# Nanobody substitutions against a superoxide dismutase

The target was superoxide dismutase from Spirochaetes bacterium GWF1_51_8, possibly a single domain of it.

Target sequence: MKILAISKLLPGVELERLQPFFKSEAEHAWRNYECGIFRELYMIGDRRGAVIILECSDTEEAKAIMGELPLVKEKLIDFDYIPLTPFIPFTSLFGK

Starting nanobody, numbered sequentially along the chain: EVQLVESGGGLVQAGGSLRLSCVASGISLEKSGNAWYRQPPGNERDWVATIPYDSKYYADSVKGRFTVSRDNAKNTLYLQMNSLEPEDTATYYCWDYKHKIWGQGTLVTVSS

Predicted complex (target, then binder):
Amino acid sequence: MKILAISKLLPGVELERLQPFFKSEAEHAWRNYECGIFRELYMIGDRRGAVIILECSDTEEAKAIMGELPLVKEKLIDFDYIPLTPFIPFTSLFGK
Amino acid sequence: EVQLVESGGGLVQAGGSLRLSCVASGISLEKSGNAWYRQPPGNERDWVATIPYDSKYYADSVKGRFTVSRDNAKNTLYLQMNSLEPEDTATYYCWDYKHKIWGQGTLVTVSS
């Protein structure tokens, strides 16, 4: 299953507080990408934040993995999680 | 041929221990993330533990009792299960995130 994770700044956190952790955050993200847990990673184009597609079975798994990211450990960001399912409208193309 | 083969399941009394093994062939586990999942009888498959690289993550229900590890020389994933409870009864599956491959499963039965 896939889970969409959308980052958000925690209340009262100024963006400048994140800068000391950008490199370590990128290193952790790279490791998860290389090992196949992070399938796709994007910056949000019209506001601050990132989107990550996780190869996870449920939100408990996703929270455990994402909770080890430096920005999450420092209580600077959190994530919203949206479980994803296959695009079921395509099934109408393969039989009834 | 690419496969993951679990072993080490069986019947154990509550409070007991088991060690599960998952041997990979046709792929290397060294640069992949791996996980253990379990499917209790009549229920959905639940996440147990993940070892993506250097870190280890656990579901709350097994934290402190189960330990995931990997031996890259033997291309084998392990799950050490201690202080087993009847609620741990399930078929245990190993998973490879990079290659999207499941093992066949090994049954663990914990009697009270």
């Amino acid at each position: 299953m896939k889970i969409l994770a959308i980052s958000k700044l925690l209340p009262g956190v100024e963006l400048e507080r994140l800068q000391p952790f950008f490199k370590s955050e990128a290193e952790h993200a790279w490791r998860n990408y290389e090992c196949g847990i992070f399938r796709e990673l994007y910056m949000i184009g019209d506001r601050r934040g990132a989107v990550i597609i996780l190869e996870c079975s449920d939100t408990e798994e996703a929270k455990a993995i994402m909770g080890e990211l430096p920005l999450v450990k420092e209580k600077l960001i959190d994530f919203d999680y949206i479980p994803l399912t296959p695009f079921i409208p395509f099934t109408s193309l393969f039989g009834k | 041929e690419v496969q993951l083969v679990e072993s080490g399941g069986g019947l154990v009394q509550a409070g007991g221990s088991l060690r599960l093994s998952c041997v990979a062939s046709g792929i290397s586990l060294e640069k992949s993330g791996n996980a253990w999942y379990r499917q209790p009888p009549g229920n959905e498959r639940d996440w147990v533990a993940t070892i993506p690289y250097d870190s280890k993550y656990y579901a709350d229900s097994v934290k402190g009792r189960f330990t995931v590890s990997r031996d890259n020389a033997k291309n084998t994933l392990y799950l050490q299960m201690n202080s087993l409870e009847p609620e741990d009864t399930a078929t245990y599956y190993c998973w490879d995130y990079k290659h999207k491959i499941w093992g066949q499963g090994t049954l663990v039965t914990v009697s009270s």

All structures and effects on binding came from a prediction model, and none was measured.

## Pro52→His/Tyr53→Leu/Lys100→Gly

Pro52→His/Tyr53→Leu/Lys100→Gly reduced predicted binding relative to the starting design, the first template. In CDR2, His52 retained proline's packing on target Ile37 and added Cys35, while Leu53 replaced tyrosine against target Arg31. In CDR3, Gly100 removed a positive charge near target Lys2 and Arg39 but gave up the packing on Arg39. The individual effects could not be separated.

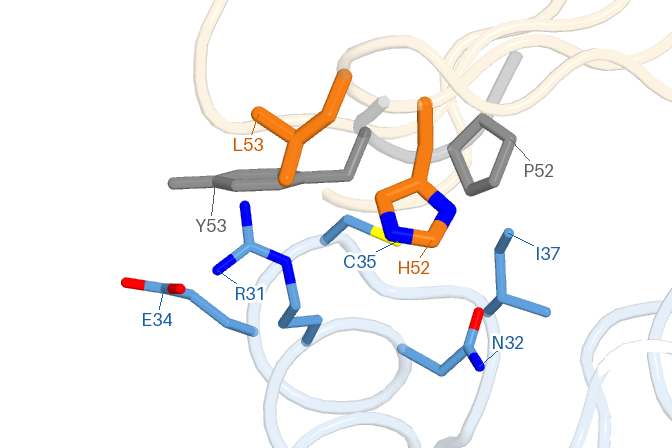
Pro52→His and Tyr53→Leu near target Arg31, Cys35 and Ile37, with old side chains gray, new ones orange and target residues blue. Dashes in these pictures mark polar contacts in a single prediction; the description keeps to bonds found in a majority of the models.

## Tyr97→His/Lys100→Arg

The Tyr97→His/Lys100→Arg design ranked worse. Tyr97 in CDR3 had packed on target Gly36, Ile37 and Glu55, hydrogen-bonded to Glu61 and bonded through its backbone to Arg39. The shorter histidine traded the Glu55 packing for a hydrogen bond to that residue's backbone and lost Glu61, which binder Trp47 and Thr50 bonded instead. Arg100 reproduced the lysine's contacts, suggesting that the cost lay at position 97.

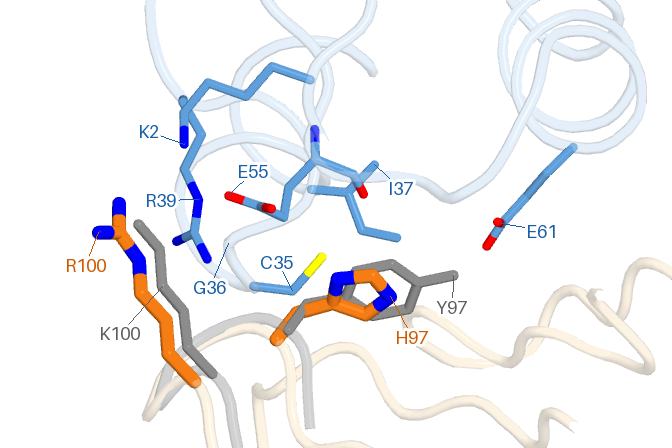
Tyr97→His and Lys100→Arg near target Ile37, Arg39, Glu55 and Glu61.

## Pro52→Asn/Tyr57→Met/Tyr97→Phe

With Pro52→Asn/Tyr57→Met/Tyr97→Phe, the nanobody was far less likely to bind, by the model, and could not be placed reliably. Phe97 lacked the hydroxyl that had bonded to target Glu61, and Met57 removed a CDR2 ring from target Ile65 and Glu68. Either loss, or the polar Asn52 beside target Ile37, could have contributed.

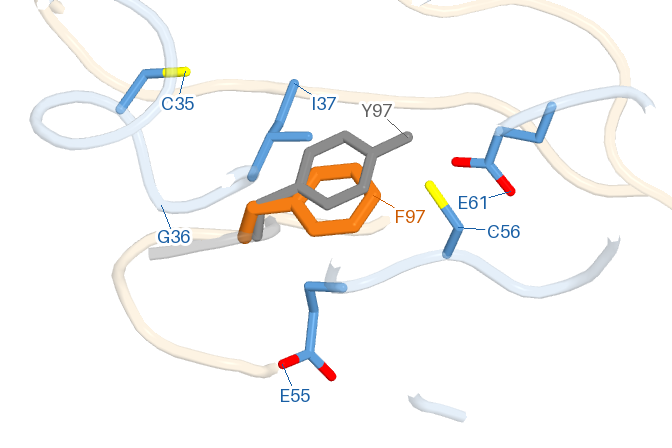
Tyr97→Phe laid onto the template's pose, near target Ile37, Glu55 and Glu61.

## Ser32→Gln/Gly33→Pro/Lys98→Arg

Ser32→Gln/Gly33→Pro/Lys98→Arg sharply reduced predicted binding and gave no dependable complex. Binder Ser32 and Lys98 had only grazed the target, whereas Gly33 in CDR1 had formed a backbone-to-backbone hydrogen bond with target Cys35. Proline lacks an amide hydrogen and restricts the backbone, making it a plausible but unisolated cause.

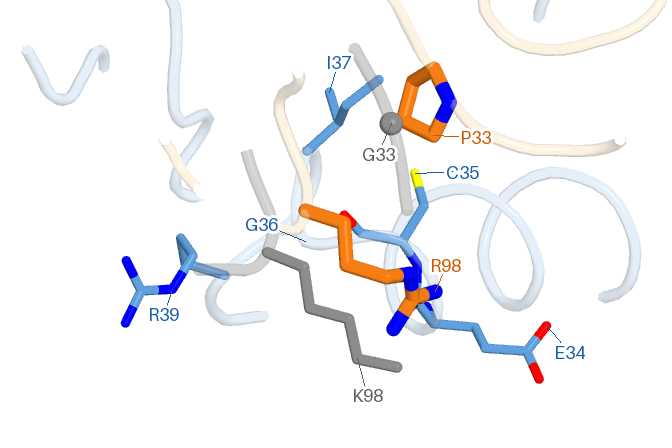
Lys98→Arg and Gly33→Pro near target Glu34, Cys35, Gly36 and Arg39.

## Pro52→Ala/Tyr53→His/Tyr57→Lys

Pro52→Ala/Tyr53→His/Tyr57→Lys improved predicted binding, and this design became the template. Ala52 made only light contact with target Cys35 and Ile37, and His53 preserved the packing on target Arg31. Lys57 left target Ile65, packed on Ala64 and formed a salt bridge with Glu68. A positive charge suited this acidic helix, although the gain could not be assigned to one substitution.

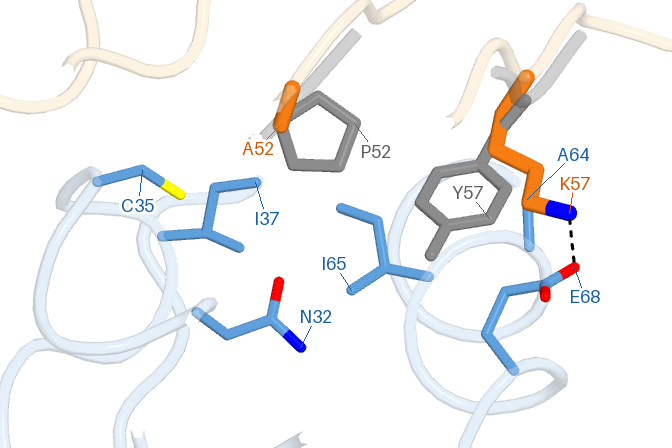
Tyr57→Lys and Pro52→Ala near target Cys35, Ile37, Ala64 and Glu68.

## His53→Asp/Lys57→Phe/Trp95→Glu

The His53→Asp/Lys57→Phe/Trp95→Glu design ranked far worse, and its position on the target was uncertain. Phe57 could not maintain the salt bridge with target Glu68. The other substitutions replaced rings that had packed on target Arg31 and Glu55 with acids, adding negative charge against a largely acidic site.

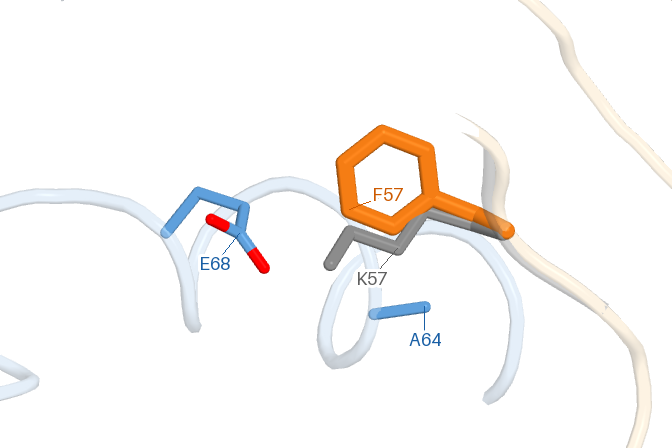
Lys57→Phe laid onto the template's pose, near target Ala64 and Glu68.

## Ser32→Ala/Gly33→Glu

After Ser32→Ala/Gly33→Glu, predicted binding fell steeply and no reliable binding mode emerged. Binder Ser32 had been peripheral, so the likelier cause was Glu33, which introduced a charged side chain where the binder backbone had lain against target Cys35.

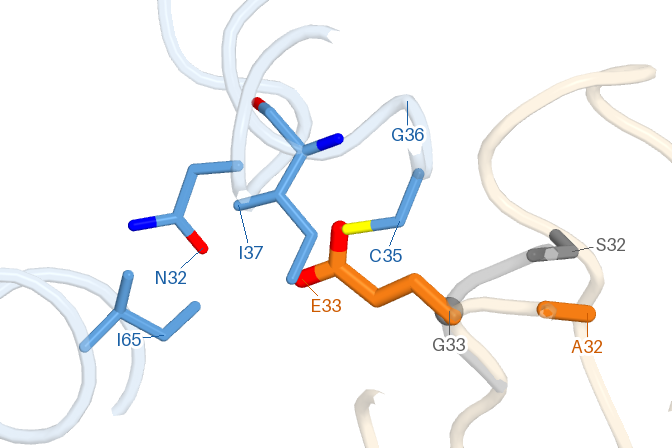
Gly33→Glu and Ser32→Ala laid onto the template's pose, near target Cys35, Gly36 and Ile37.

## Lys31→Glu/Tyr97→Gly/Lys98→Arg

Lys31→Glu/Tyr97→Gly/Lys98→Arg ranked far below the template and yielded no convincing complex. Gly97 removed the side chain that had spanned target Gly36, Ile37, Glu55 and Glu61, probably the largest loss. Glu31 also reversed a CDR1 charge near target Glu34. The fate of binder Lys98's backbone bond to target Cys35 could not be determined.

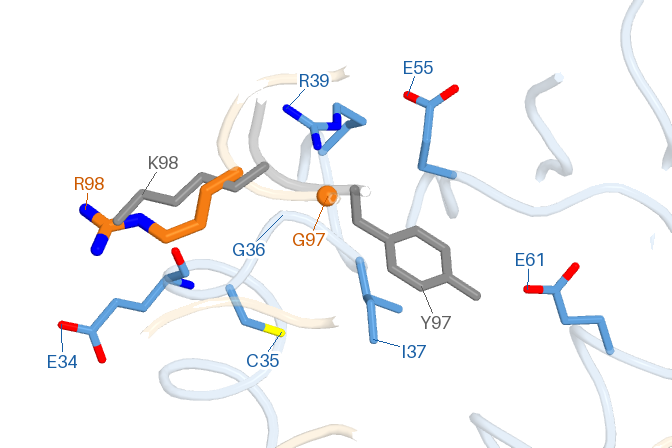
Tyr97→Gly and Lys98→Arg near target Cys35, Ile37, Glu55 and Glu61.

## Lys98→Trp

Lys98→Trp alone greatly reduced predicted binding. The backbone bond from this CDR3 residue to target Cys35 gave way to one with Arg39, and the indole packed on target Cys35 and Gly36. Elsewhere, binder Lys57 lost its salt bridge with target Glu68, suggesting that the nanobody had shifted in this template.

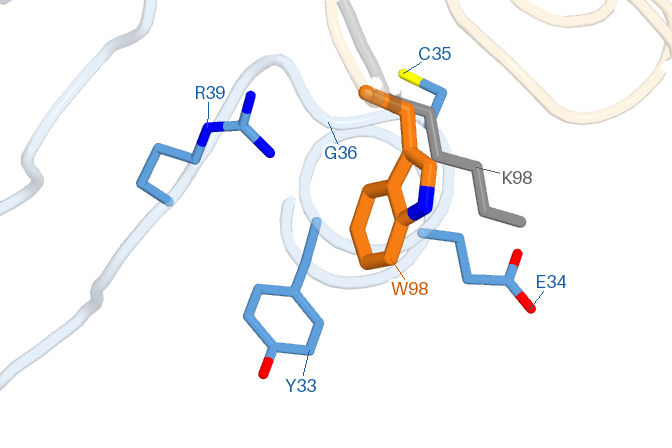
Lys98→Trp near target Glu34, Cys35, Gly36 and Arg39.

## Lys57→Tyr/Tyr97→Lys

The Lys57→Tyr/Tyr97→Lys design was more likely to bind, by the model, and was carried forward. The restored Tyr57 gave up the salt bridge but covered target Ala64, Ile65 and Glu68. Lys97 stopped packing on target Gly36, yet kept the Ile37 and Glu55 packing and the backbone bond to Arg39. It also bonded to the Glu55 backbone and turned the hydrogen bond with Glu61 into a salt bridge, while binder Trp47 and Thr50 gained hydrogen bonds to Glu61. A long cationic side chain plausibly suited this spot between glutamates, though its effect was not isolated.

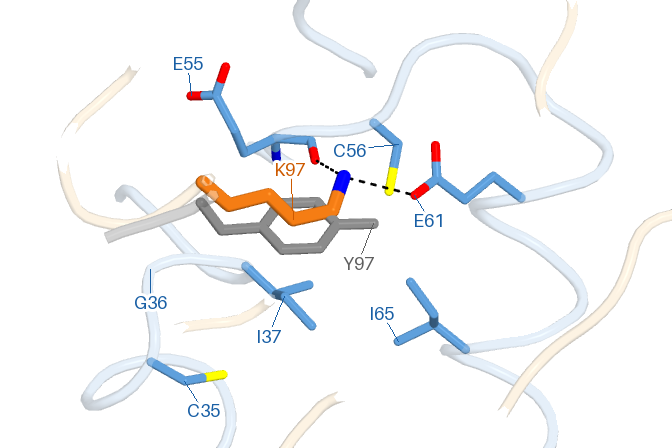
Tyr97→Lys near target Ile37, Glu55 and Glu61.

## Ser32→Gln/Tyr57→Phe

Predicted binding was reduced by Ser32→Gln/Tyr57→Phe. Phe57 packed on target Ala64, Ile65 and Glu68 as tyrosine had, and Gln32 merely brushed target Glu34 and Cys35. Binder Lys98 even gained packing on target Gly36 and a backbone bond to Arg39, so the contacts did not explain the decline.

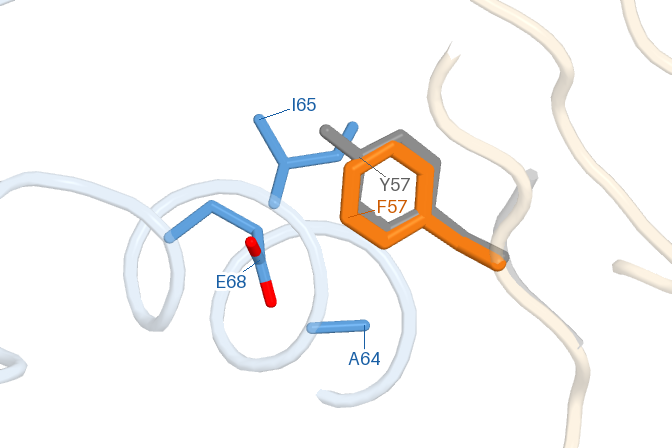
Tyr57→Phe near target Ala64, Ile65 and Glu68.

## Trp95→Glu

Trp95→Glu alone ranked better and entered the template. This CDR3 substitution removed packing on target Glu55 and placed a like charge near Glu55 and Glu61, both ordinarily unfavorable. However, framework Tyr37 gained packing on target Asp58 and hydrogen bonds to the Ser57 and Asp58 backbones. Removing the indole may have let the framework settle closer. Lys97, absent from the earlier Glu95 design, may also have offset the charge.

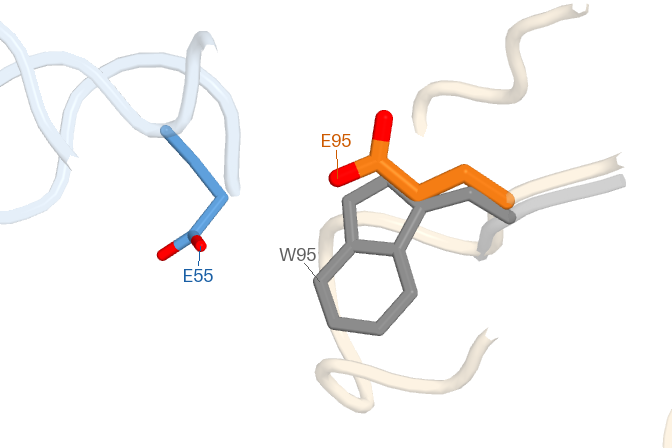
Trp95→Glu near target Glu55.

## Lys31→Leu/His53→Tyr/His99→Asn

Lys31→Leu/His53→Tyr/His99→Asn left predicted binding essentially unchanged, and the template was retained. Tyr53 packed on target Arg31 and Cys35 as histidine had, exchanging a hydrogen bond to the Arg31 backbone for one to Glu34. Binder positions 31 and 99 remained at the fringe of the interface, consistent with their tolerance.

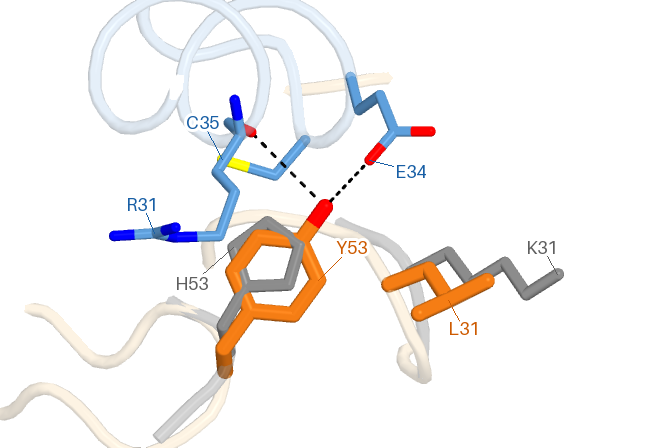
His53→Tyr and Lys31→Leu near target Arg31, Glu34 and Cys35.

## His53→Asp

With His53→Asp, the design ranked about level with the template and was not adopted. Aspartate lost the histidine's hydrogen bond and packing, retaining only marginal contact with target Arg31 despite their opposite charges. Those contacts therefore appeared dispensable in this template.

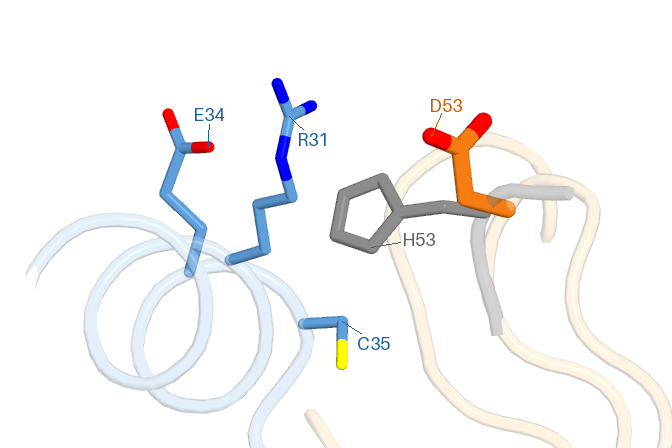
His53→Asp near target Arg31, Glu34 and Cys35.

## Lys98→Trp/Lys100→Arg

Lys98→Trp/Lys100→Arg made no appreciable difference to predicted binding and was not kept. Trp98 lost the lysine's hydrogen bond to the target Glu34 backbone, but packed along Glu34, Cys35 and Gly36 and kept the backbone bond to Arg39. Arg100 added a salt bridge with target Glu55. Either that bridge or the altered template might explain why tryptophan was now tolerated.

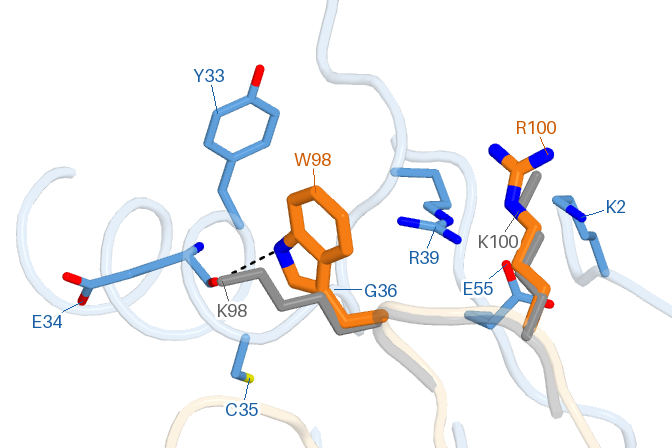
Lys98→Trp and Lys100→Arg near target Glu34, Cys35, Arg39 and Glu55.

## Ser32→Asn/Tyr57→Phe/Glu95→Asp

The Ser32→Asn/Tyr57→Phe/Glu95→Asp design ranked worse. Asn32 and Phe57 reproduced their predecessors' contacts, while the shorter Asp95 no longer approached the target consistently. Binder Tyr37 lost its packing on target Asp58 and its bonds to the Ser57 and Asp58 backbones. This suggested that Glu95 did more than make room, although the accompanying substitutions left the cause uncertain.

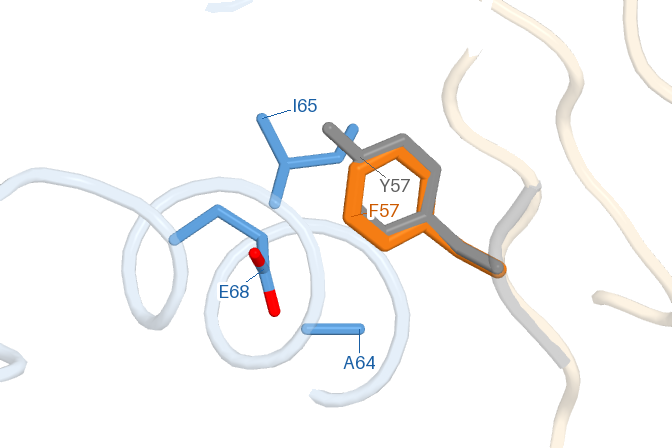
Tyr57→Phe near target Ala64, Ile65 and Glu68.

## Ala52→Leu/His53→Glu/Lys98→Val

By the model, Ala52→Leu/His53→Glu/Lys98→Val was much less likely to bind. Leu52 packed on target Cys35 and Ile37, and Glu53 formed a salt bridge with target Arg31. Val98, however, kept only the Cys35 packing, losing the bonds to target Glu34 and Arg39. Binder Tyr37 again lost its hold on the target's Ser57–Asp58 loop, and these losses apparently outweighed the new contacts.

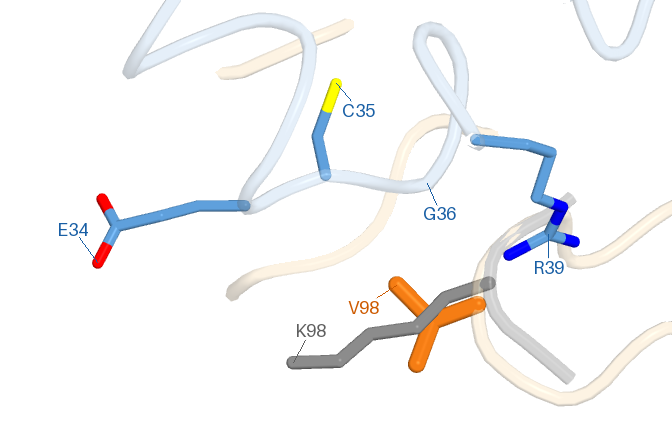
Lys98→Val near target Glu34, Cys35 and Arg39.

## Gly33→Phe

On its own, Gly33→Phe caused a large drop in predicted binding. The ring packed on target Cys35, Gly36, Ile37 and Glu55, but the backbone bond to Cys35 disappeared. Binder Tyr37 bonded to the side chain of target Ser57 in place of the loop backbone and stopped packing on Asp58. Together with the proline and glutamate designs, this suggested that position 33 had little room for a side chain.

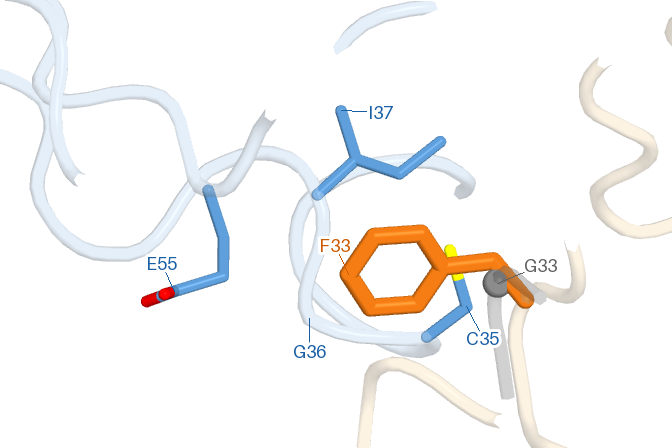
Gly33→Phe near target Cys35, Gly36, Ile37 and Glu55.

## Lys98→Arg

Predicted binding was about the same with Lys98→Arg, so the template stood. Arginine lost the hydrogen bond to the target Glu34 backbone but preserved the Cys35 packing and the backbone bond to Arg39. The Glu34 bond thus seemed to contribute little.

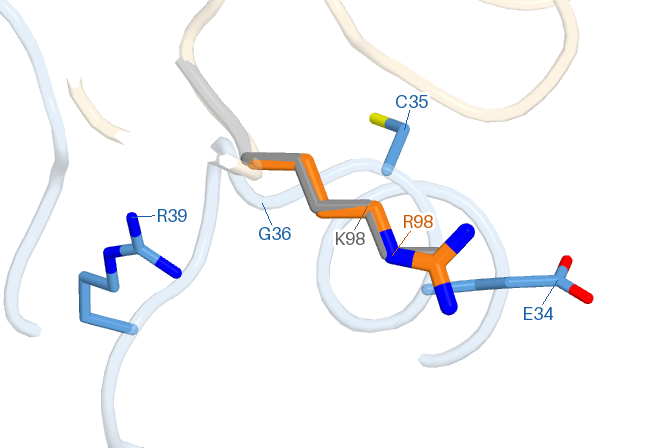
Lys98→Arg near target Glu34, Cys35 and Arg39.

## Final design and preferences of the target

The best design carried Pro52→Ala/Tyr53→His/Trp95→Glu/Tyr97→Lys. It ranked far better than the starting nanobody, and its interface was predicted with confidence.

Final sequence: EVQLVESGGGLVQAGGSLRLSCVASGISLEKSGNAWYRQPPGNERDWVATIAHDSKYYADSVKGRFTVSRDNAKNTLYLQMNSLEPEDTATYYCEDKKHKIWGQGTLVTVSS

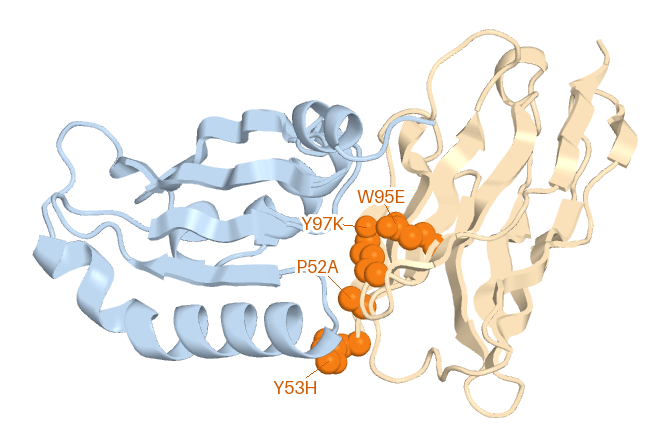
The final complex, with the target pale blue, the binder pale orange and side chains that differ from the start as orange spheres.

The predictions favored a binder organized around target Glu61, with a long, positive Lys97 forming a salt bridge and framework Tyr37 and Trp47 and CDR2 Thr50 supplying hydrogen bonds. Alongside Lys97, they preferred glutamate to tryptophan at binder position 95, which brought Tyr37 against the target's Ser57–Asp58 loop. Every design that then lost this loop contact ranked worse.

At the target's Cys35–Arg39 segment, the model favored close backbone contact, with glycine at binder position 33 and a residue at 98, such as lysine or arginine, that kept its backbone bond to Arg39. Small Ala52 and a Tyr57 covering target Ala64, Ile65 and Glu68 belonged to the best combination, though neither was tested alone. Binder positions 31, 53 and 99 tolerated change in the final template.

The predictions argued against side chains at binder position 33 and, less directly, against histidine, phenylalanine or glycine at 97, phenylalanine at 57 and residues larger than proline at 52. Added packing or salt bridges were not favored when they came at the expense of the central hydrogen bonds.